The target is quinol monooxygenase YgiN from Rhodobacterales.

Target sequence: MSAVQLTGRMTAPPERCDEVRAAMDEHIRLTRAEAGCLFFELRETEDGVFEVSELFQSRAAFDAHQTRTRASAWFRITGDLPRDYDVADL

Starting minibinder sequence: DEEIFERYKDRIQELFEEVMREVRKERRGGGEALQRAFREFLIAIFEYWKEAGGIEIGERVADRLRKQFRKDIKDIDKIVEEVKEKFR

In silico complex, binder last:
């Protein structure tokens, strides 16, 4: 059994930032409520730079999170934005 | 198991939020409040995995957190090693 940690950043051009900002709170709420989510933080650290840090208790929990995210309003809004994520099995 | 996870999840999330709040305040290299918040966060992580039966996973989590926060938290190596020793 291994925990999974994801850290990284996503960037959005200026014209996309308002819709990303509007979608953040619900994504955060839903992710933090997921089974196996130990912590999840998503925040804009600079204009158009959105940093994420998350820890799931298991690979299964992380995979379930990814599946829900891919079907979410968050992904419909942000799925085409550039990302630089690092995922580690711990 | 699920019961153990449920007992810890809210506490761990709250402590991580406290760490992130202190990082924003302590941009000039981390104060004692940030160090205390980080220590309490790590303790909760280790308490969870000790009870769940995976203390070695807790150690690997701590090592990644050490790397993640190296530029934010003064004396982070000492803090991580102190918490590891507490649960050895």
């Amino acid at each position: 059994m291994s925990a999974v940690q994801l850290t990284g950043r996503m960037t959005a051009p200026p014209e996309r930032c308002d819709e990303v900002r509007a979608a953040m709170d619900e994504h955060i709420r839903l992710t933090r409520a997921e089974a196996g989510c130990l912590f999840f933080e998503l925040r804009e650290t600079e204009d158009g730079v959105f940093e994420v840090s998350e820890l799931f208790q298991s690979r299964a929990a992380f995979d379930a999170h990814q599946t829900r995210t891919r079907a979410s309003a968050w992904f419909r809004i942000t799925g085409d934005l550039p990302r630089d994520y690092d995922v580690a099995d711990l | 198991d699920e019961e153990i996870f449920e007992r810890y999840k809210d506490r761990i999330q709250e402590l991580f939020e406290e760490v992130m709040r202190e990082v924003r305040k302590e941009r000039r290299g981390g104060g004692e409040a940030l160090q205390r918040a980080f220590r309490e966060f790590l303790i909760a992580i280790f308490e969870y995995w000790k009870e769940a039966g995976g203390i070695e996973i807790g150690e690997r989590v701590a090592d990644r957190l050490r790397k993640q926060f190296r530029k934010d938290i003064k004396d982070i190596d000492k803090i991580v090693e102190e918490v590891k020793e507490k649960f050895r």

All structures and binding outcomes here are computed predictions, and none comes from an experiment.

## Step 1: I12V+I45Y+Y48L

What happens when the binder takes I12V in helix 1 together with I45Y+Y48L in helix 2?

Prediction: The combination is predicted to be severely damaging, and the starting design remains the baseline. Originally, I12 rests against target L38 and F39, I45 grazes target L55, and Y48 touches target L38 and hydrogen-bonds to target Q57. The variant cannot be placed reliably on the target. Lost packing or crowding by the new tyrosine could be responsible, but no swap is isolated.

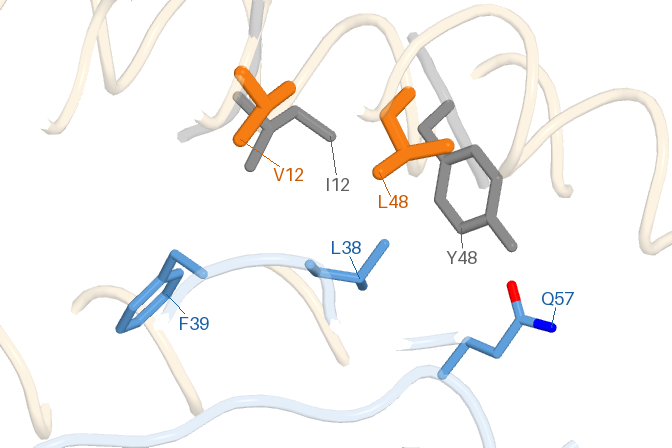
Binder swaps Y48L and I12V beside target L38, F39 and Q57, with old side chains gray, new ones orange and target residues blue. In every panel, a dashed line is a polar contact in that particular model; the text follows the consensus of the predictions, so the two can differ.

## Step 2: F5T+F16I+Y48S

How does the binder fare when F5T+F16I+Y48S replaces aromatic rings in helices 1 and 2?

Prediction: Predicted affinity is lower, so the baseline stays. Binder F5 covers target G36, C37, L38 and Q57, whereas T5 keeps only Q57, adding a hydrogen bond to it. I16 retains target F39 and E41 but loses S53, and S48 makes no lasting contact. Binder K9 gains hydrogen bonds to the target backbone, which apparently do not repay the lost aromatic surface.

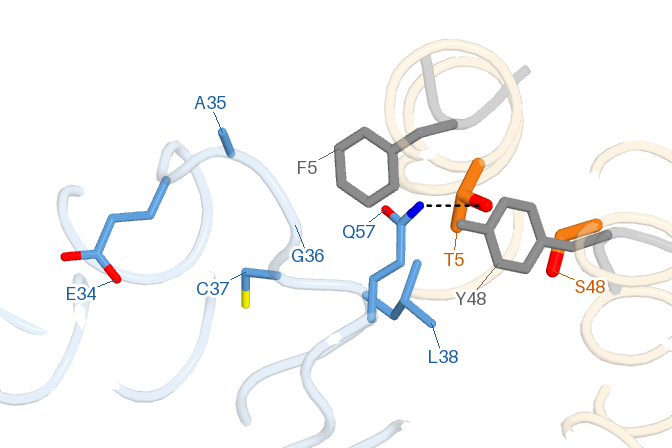
Binder swaps F5T and Y48S with target G36, C37, L38 and Q57.

## Step 3: Q13W

What does Q13W, a large ring in place of an amide in helix 1, do?

Prediction: The swap is predicted to be deleterious and is dropped. Binder Q13 lies against target R32 and F39 and hydrogen-bonds to the backbone of target F40. W13 spreads further, onto target C37, L38 and F40, and bonds to the C37 backbone instead. Glutamine's particular fit seems to matter more than the area covered.

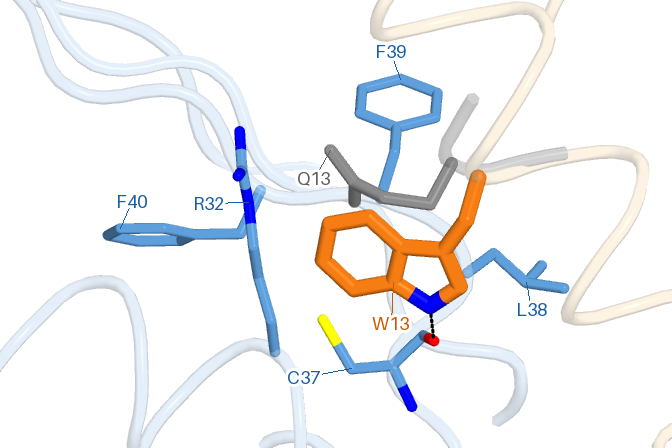
Binder swap Q13W with target R32, C37, L38, F39 and F40.

## Step 4: R24K

Does R24K, exchanging one positive side chain for another in helix 1, matter?

Prediction: It is predicted to be neutral, and the baseline keeps R24. That arginine sits near the like charge of target R43, while K24 has no persistent partner, and binder Q68 picks up target T7. Any relief of repulsion appears too small to count.

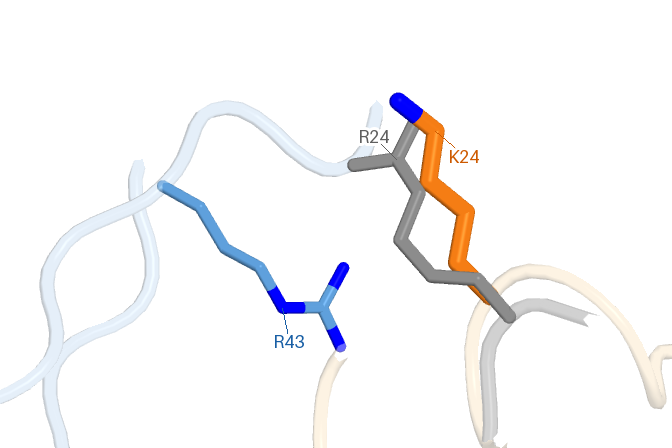
Binder swap R24K near target R43.

## Step 5: I12L+Q13D+W49R

What follows from I12L+Q13D in helix 1 combined with W49R in helix 2?

Prediction: This variant is expected to be a much weaker binder and is discarded. In the baseline, I12 and Q13 both meet target F39, and W49 lies against target A3, L38 and Q57. No dependable binding arrangement emerges after the swaps. Burying new charges against a largely nonpolar patch is a plausible cost, though the individual effects are unknown.

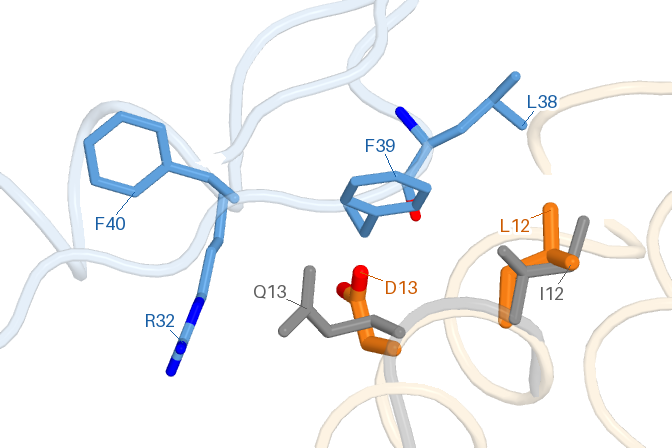
Binder swaps Q13D and I12L, overlaid on the baseline's pose, with target R32, L38, F39 and F40.

## Step 6: F5M

How does F5M, a flexible chain in place of a ring early in helix 1, compare?

Prediction: It is predicted to be tolerated, with no real gain, and is not kept. M5 preserves the contacts with target G36, L38 and Q57 but gives up C37. Binder K9 gains hydrogen bonds to the backbone of target R32, A33 and E34. Position 5 evidently does not require a ring.

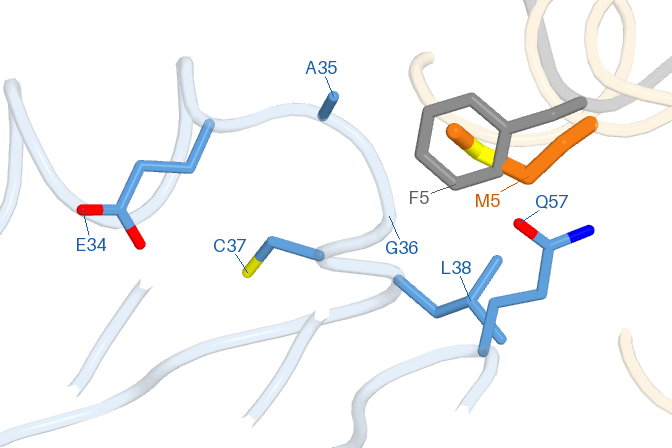
Binder swap F5M with target G36, C37, L38 and Q57.

## Step 7: Q13N

What is the effect of Q13N, which keeps the amide but shortens the side chain by one carbon?

Prediction: Predicted affinity is lower, and Q13 stays. N13 hydrogen-bonds to the backbone of target R32 rather than F40 and loses glutamine's packing against target R32 and F39. Among other shifts, binder F16 trades target S53 for F40. With tryptophan also disfavored, the site seems to suit a slender side chain of glutamine's reach.

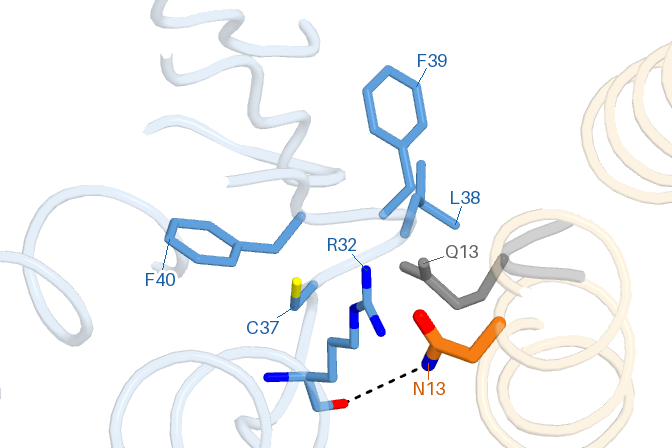
Binder swap Q13N with target R32, F39 and F40.

## Step 8: F5V

What happens when F5V puts a small, branched side chain in helix 1?

Prediction: The swap is predicted to be beneficial and enters the baseline. V5 still touches target G36, L38 and Q57, losing C37, while binder K9 bonds to the backbone of target R32 and E34. A compact nonpolar group may let the helix settle against this loop. However, the neutral F5M makes nearly the same contacts, so these alone do not explain the gain.

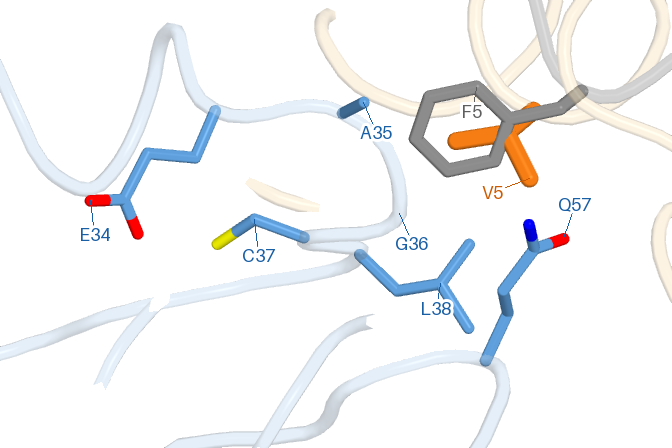
Binder swap F5V with target E34, G36, L38 and Q57.

## Step 9: D1H+Q13W+R21W

How does the V5 baseline respond to D1H at its N-terminus plus Q13W+R21W in helix 1?

Prediction: The set is predicted to be strongly deleterious and is left behind. D1 skims target Q57, whereas H1 meets target M1. W13 contacts target R32 and F39, as Q13 does, and position 21 has no stable partner before or after. Binder E17 loses its packing against target R32. Given step 3, Q13W probably contributes, but the contacts leave the size of the drop unexplained.

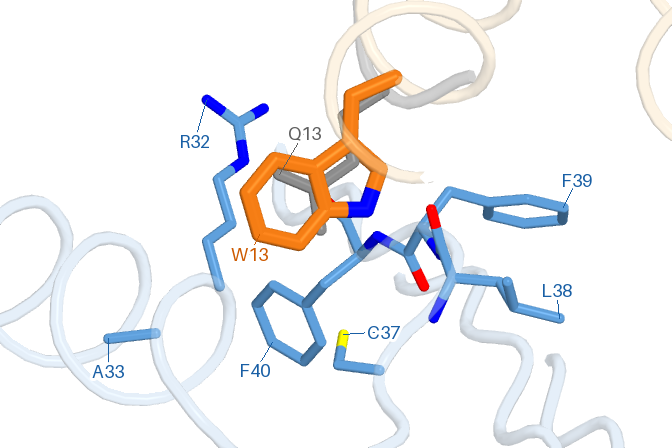
Binder swap Q13W with target R32, A33, F39 and F40.

## Step 10: F41E

What comes of F41E, an acid in place of a ring in the binder's helix 2?

Prediction: Predicted affinity is far lower, so F41 is retained. Its ring meets target F39, which binder I12 and F16 also touch. With glutamate there, no trustworthy complex is modelled. A carboxylate is costly to remove from water, and it likely disrupts this hydrophobic cluster or the binder's own fold.

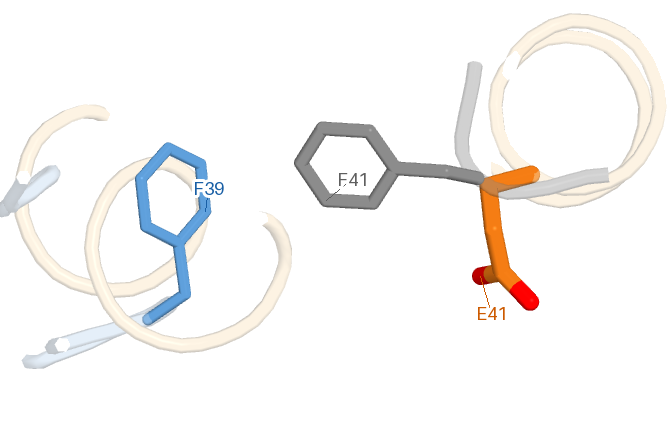
Binder swap F41E, overlaid on the baseline's pose, with target F39.

## Step 11: I57V

Does trimming one carbon with I57V in the binder's helix 3 change anything?

Prediction: The swap is predicted to be neutral and is not adopted. I57 sits against target L90, while V57 only brushes target A3 and L90. Snug packing at this spot seems to contribute little.

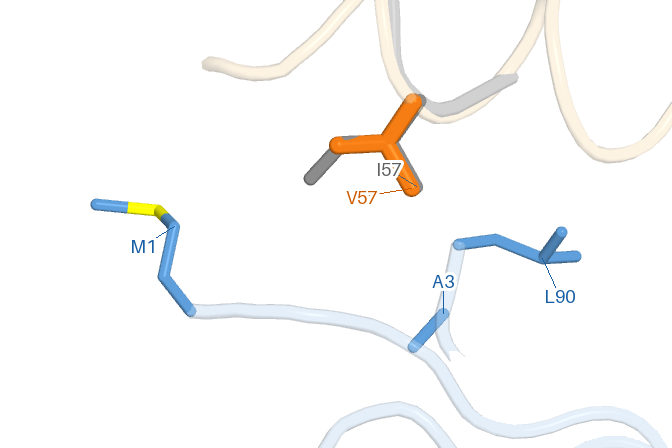
Binder swap I57V with target M1, A3 and L90.

## Step 12: W49F

What does W49F, a smaller aromatic in helix 2, do?

Prediction: The variant is expected to be a stronger binder and becomes the baseline. W49 contacts target A3, L38 and L55, and F49 exchanges L38 for target M1. Binder I45 now reaches target F39, although Y48 loses its hydrogen bond to target Q57. The smaller ring may let helix 2 seat more closely while keeping the surface nonpolar.

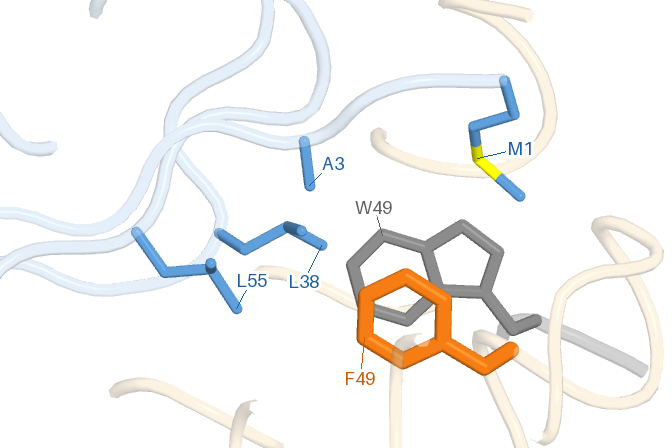
Binder swap W49F with target M1, A3, L38 and L55.

## Step 13: E2K+V61I+D72E

How does E2K in helix 1 fare alongside V61I+D72E in helix 3?

Prediction: Together they are predicted to be highly damaging, and the baseline stands. Position 2 remains marginal near target A35, I61 touches target L55 and L90 as V61 does, and position 72 stays unengaged. Binder I45 loses target F39 and binder F49 loses target L55, while Y48 regains its hydrogen bond. The bulkier I61 might displace helix 2, but these modest shifts do not clearly account for so large a loss.

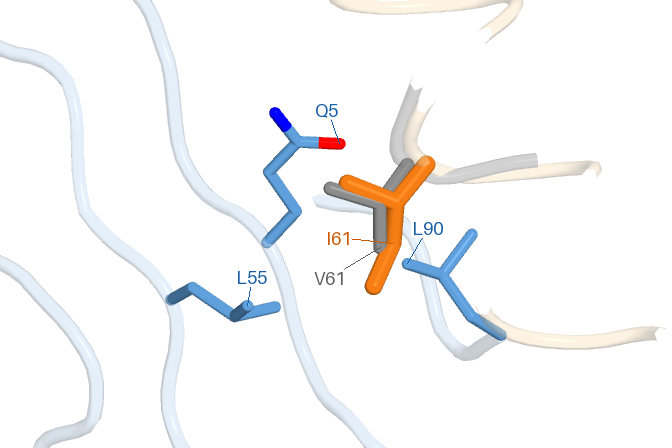
Binder swap V61I with target Q5, L55 and L90.

## Step 14: A52L

What results from A52L, which enlarges a nonpolar side chain in helix 2?

Prediction: Predicted affinity is much lower, so A52 stays. Alanine touches target M1, but leucine finds no lasting partner. Binder Y48 and F49 gain contacts with target Q57 and L38, respectively, yet V5 leaves target G36 and L38, and M20 leaves target R43. The added bulk may shift helix 1 out of position.

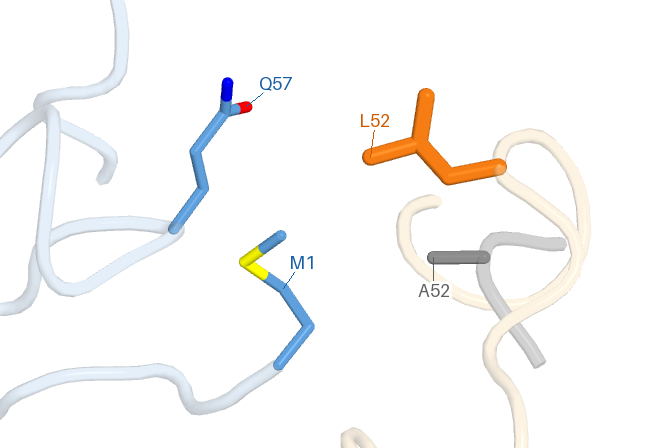
Binder swap A52L with target M1 and Q57.

## Step 15: E26Y

What about E26Y, an aromatic in place of an acid in the loop after helix 1?

Prediction: It is predicted to be neutral, leaving the baseline unchanged. Neither residue engages the target steadily, which probably explains the indifference.

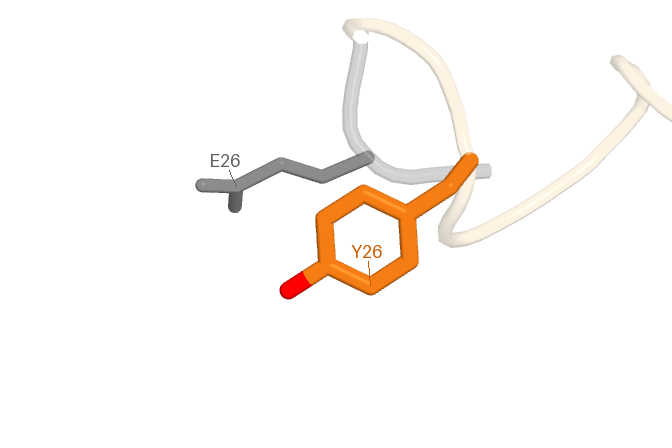
Binder swap E26Y, with no target residue near enough to draw.

## Step 16: E17D+G54A+R64A

What is the outcome of E17D+G54A+R64A, located in helix 1, a loop and helix 3?

Prediction: The combination is predicted to be advantageous and is carried forward. D17 keeps the salt bridge to target R32 without E17's packing, and position 54 still just grazes target M1. A64 touches target L90, giving up arginine's hydrogen bond to target Q5, salt bridge to D86 and contact with A88. Binder Q68 now bonds to target Q5 and Y48 to target Q57, and F49 moves from target M1 to L38. Binder M20 and I45 lose target R43 and F39, respectively. Smaller side chains may allow a better overall fit, but no single swap can take the credit.

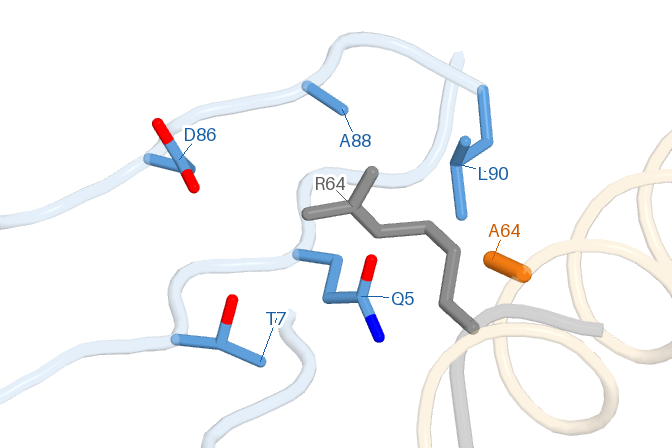
Binder swap R64A with target Q5, D86, A88 and L90.

## What the target wants

The best design carries F5V+E17D+W49F+G54A+R64A. Its predicted affinity is far higher than the starting design's, and its interface is modelled with confidence.

Final sequence: DEEIVERYKDRIQELFDEVMREVRKERRGGGEALQRAFREFLIAIFEYFKEAGAIEIGERVADALRKQFRKDIKDIDKIVEEVKEKFR

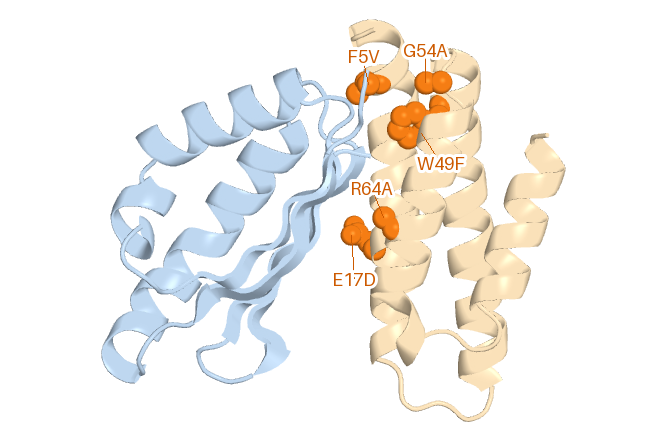
The final complex, with the target pale blue, the binder pale orange and side chains that differ from the start as orange spheres.

The predictions favor nonpolar cover over target L38 and F39. Binder I12, F16, F41 and L65 surround F39, while I12, Y48 and F49 meet L38. Binder V61 extends this surface to target L55 and L90.

Polar contacts border the patch. Binder K9 bonds to the backbone of target R32 and E34, Q13 to the backbone of target F40, Y48 to target Q57, and Q68 to target Q5 and S53. An acid at binder position 17 pairs with target R32.

Single swaps give the clearest guidance for the binder: the predictions favor compact valine at 5, glutamine over asparagine or tryptophan at 13, phenylalanine over tryptophan at 49, and small alanine at 52. They disfavor an acid at 41, added bulk at 52 and, on the weaker evidence of combined swaps, stripping several aromatic rings or placing new charges against the target's L38 and F39 patch.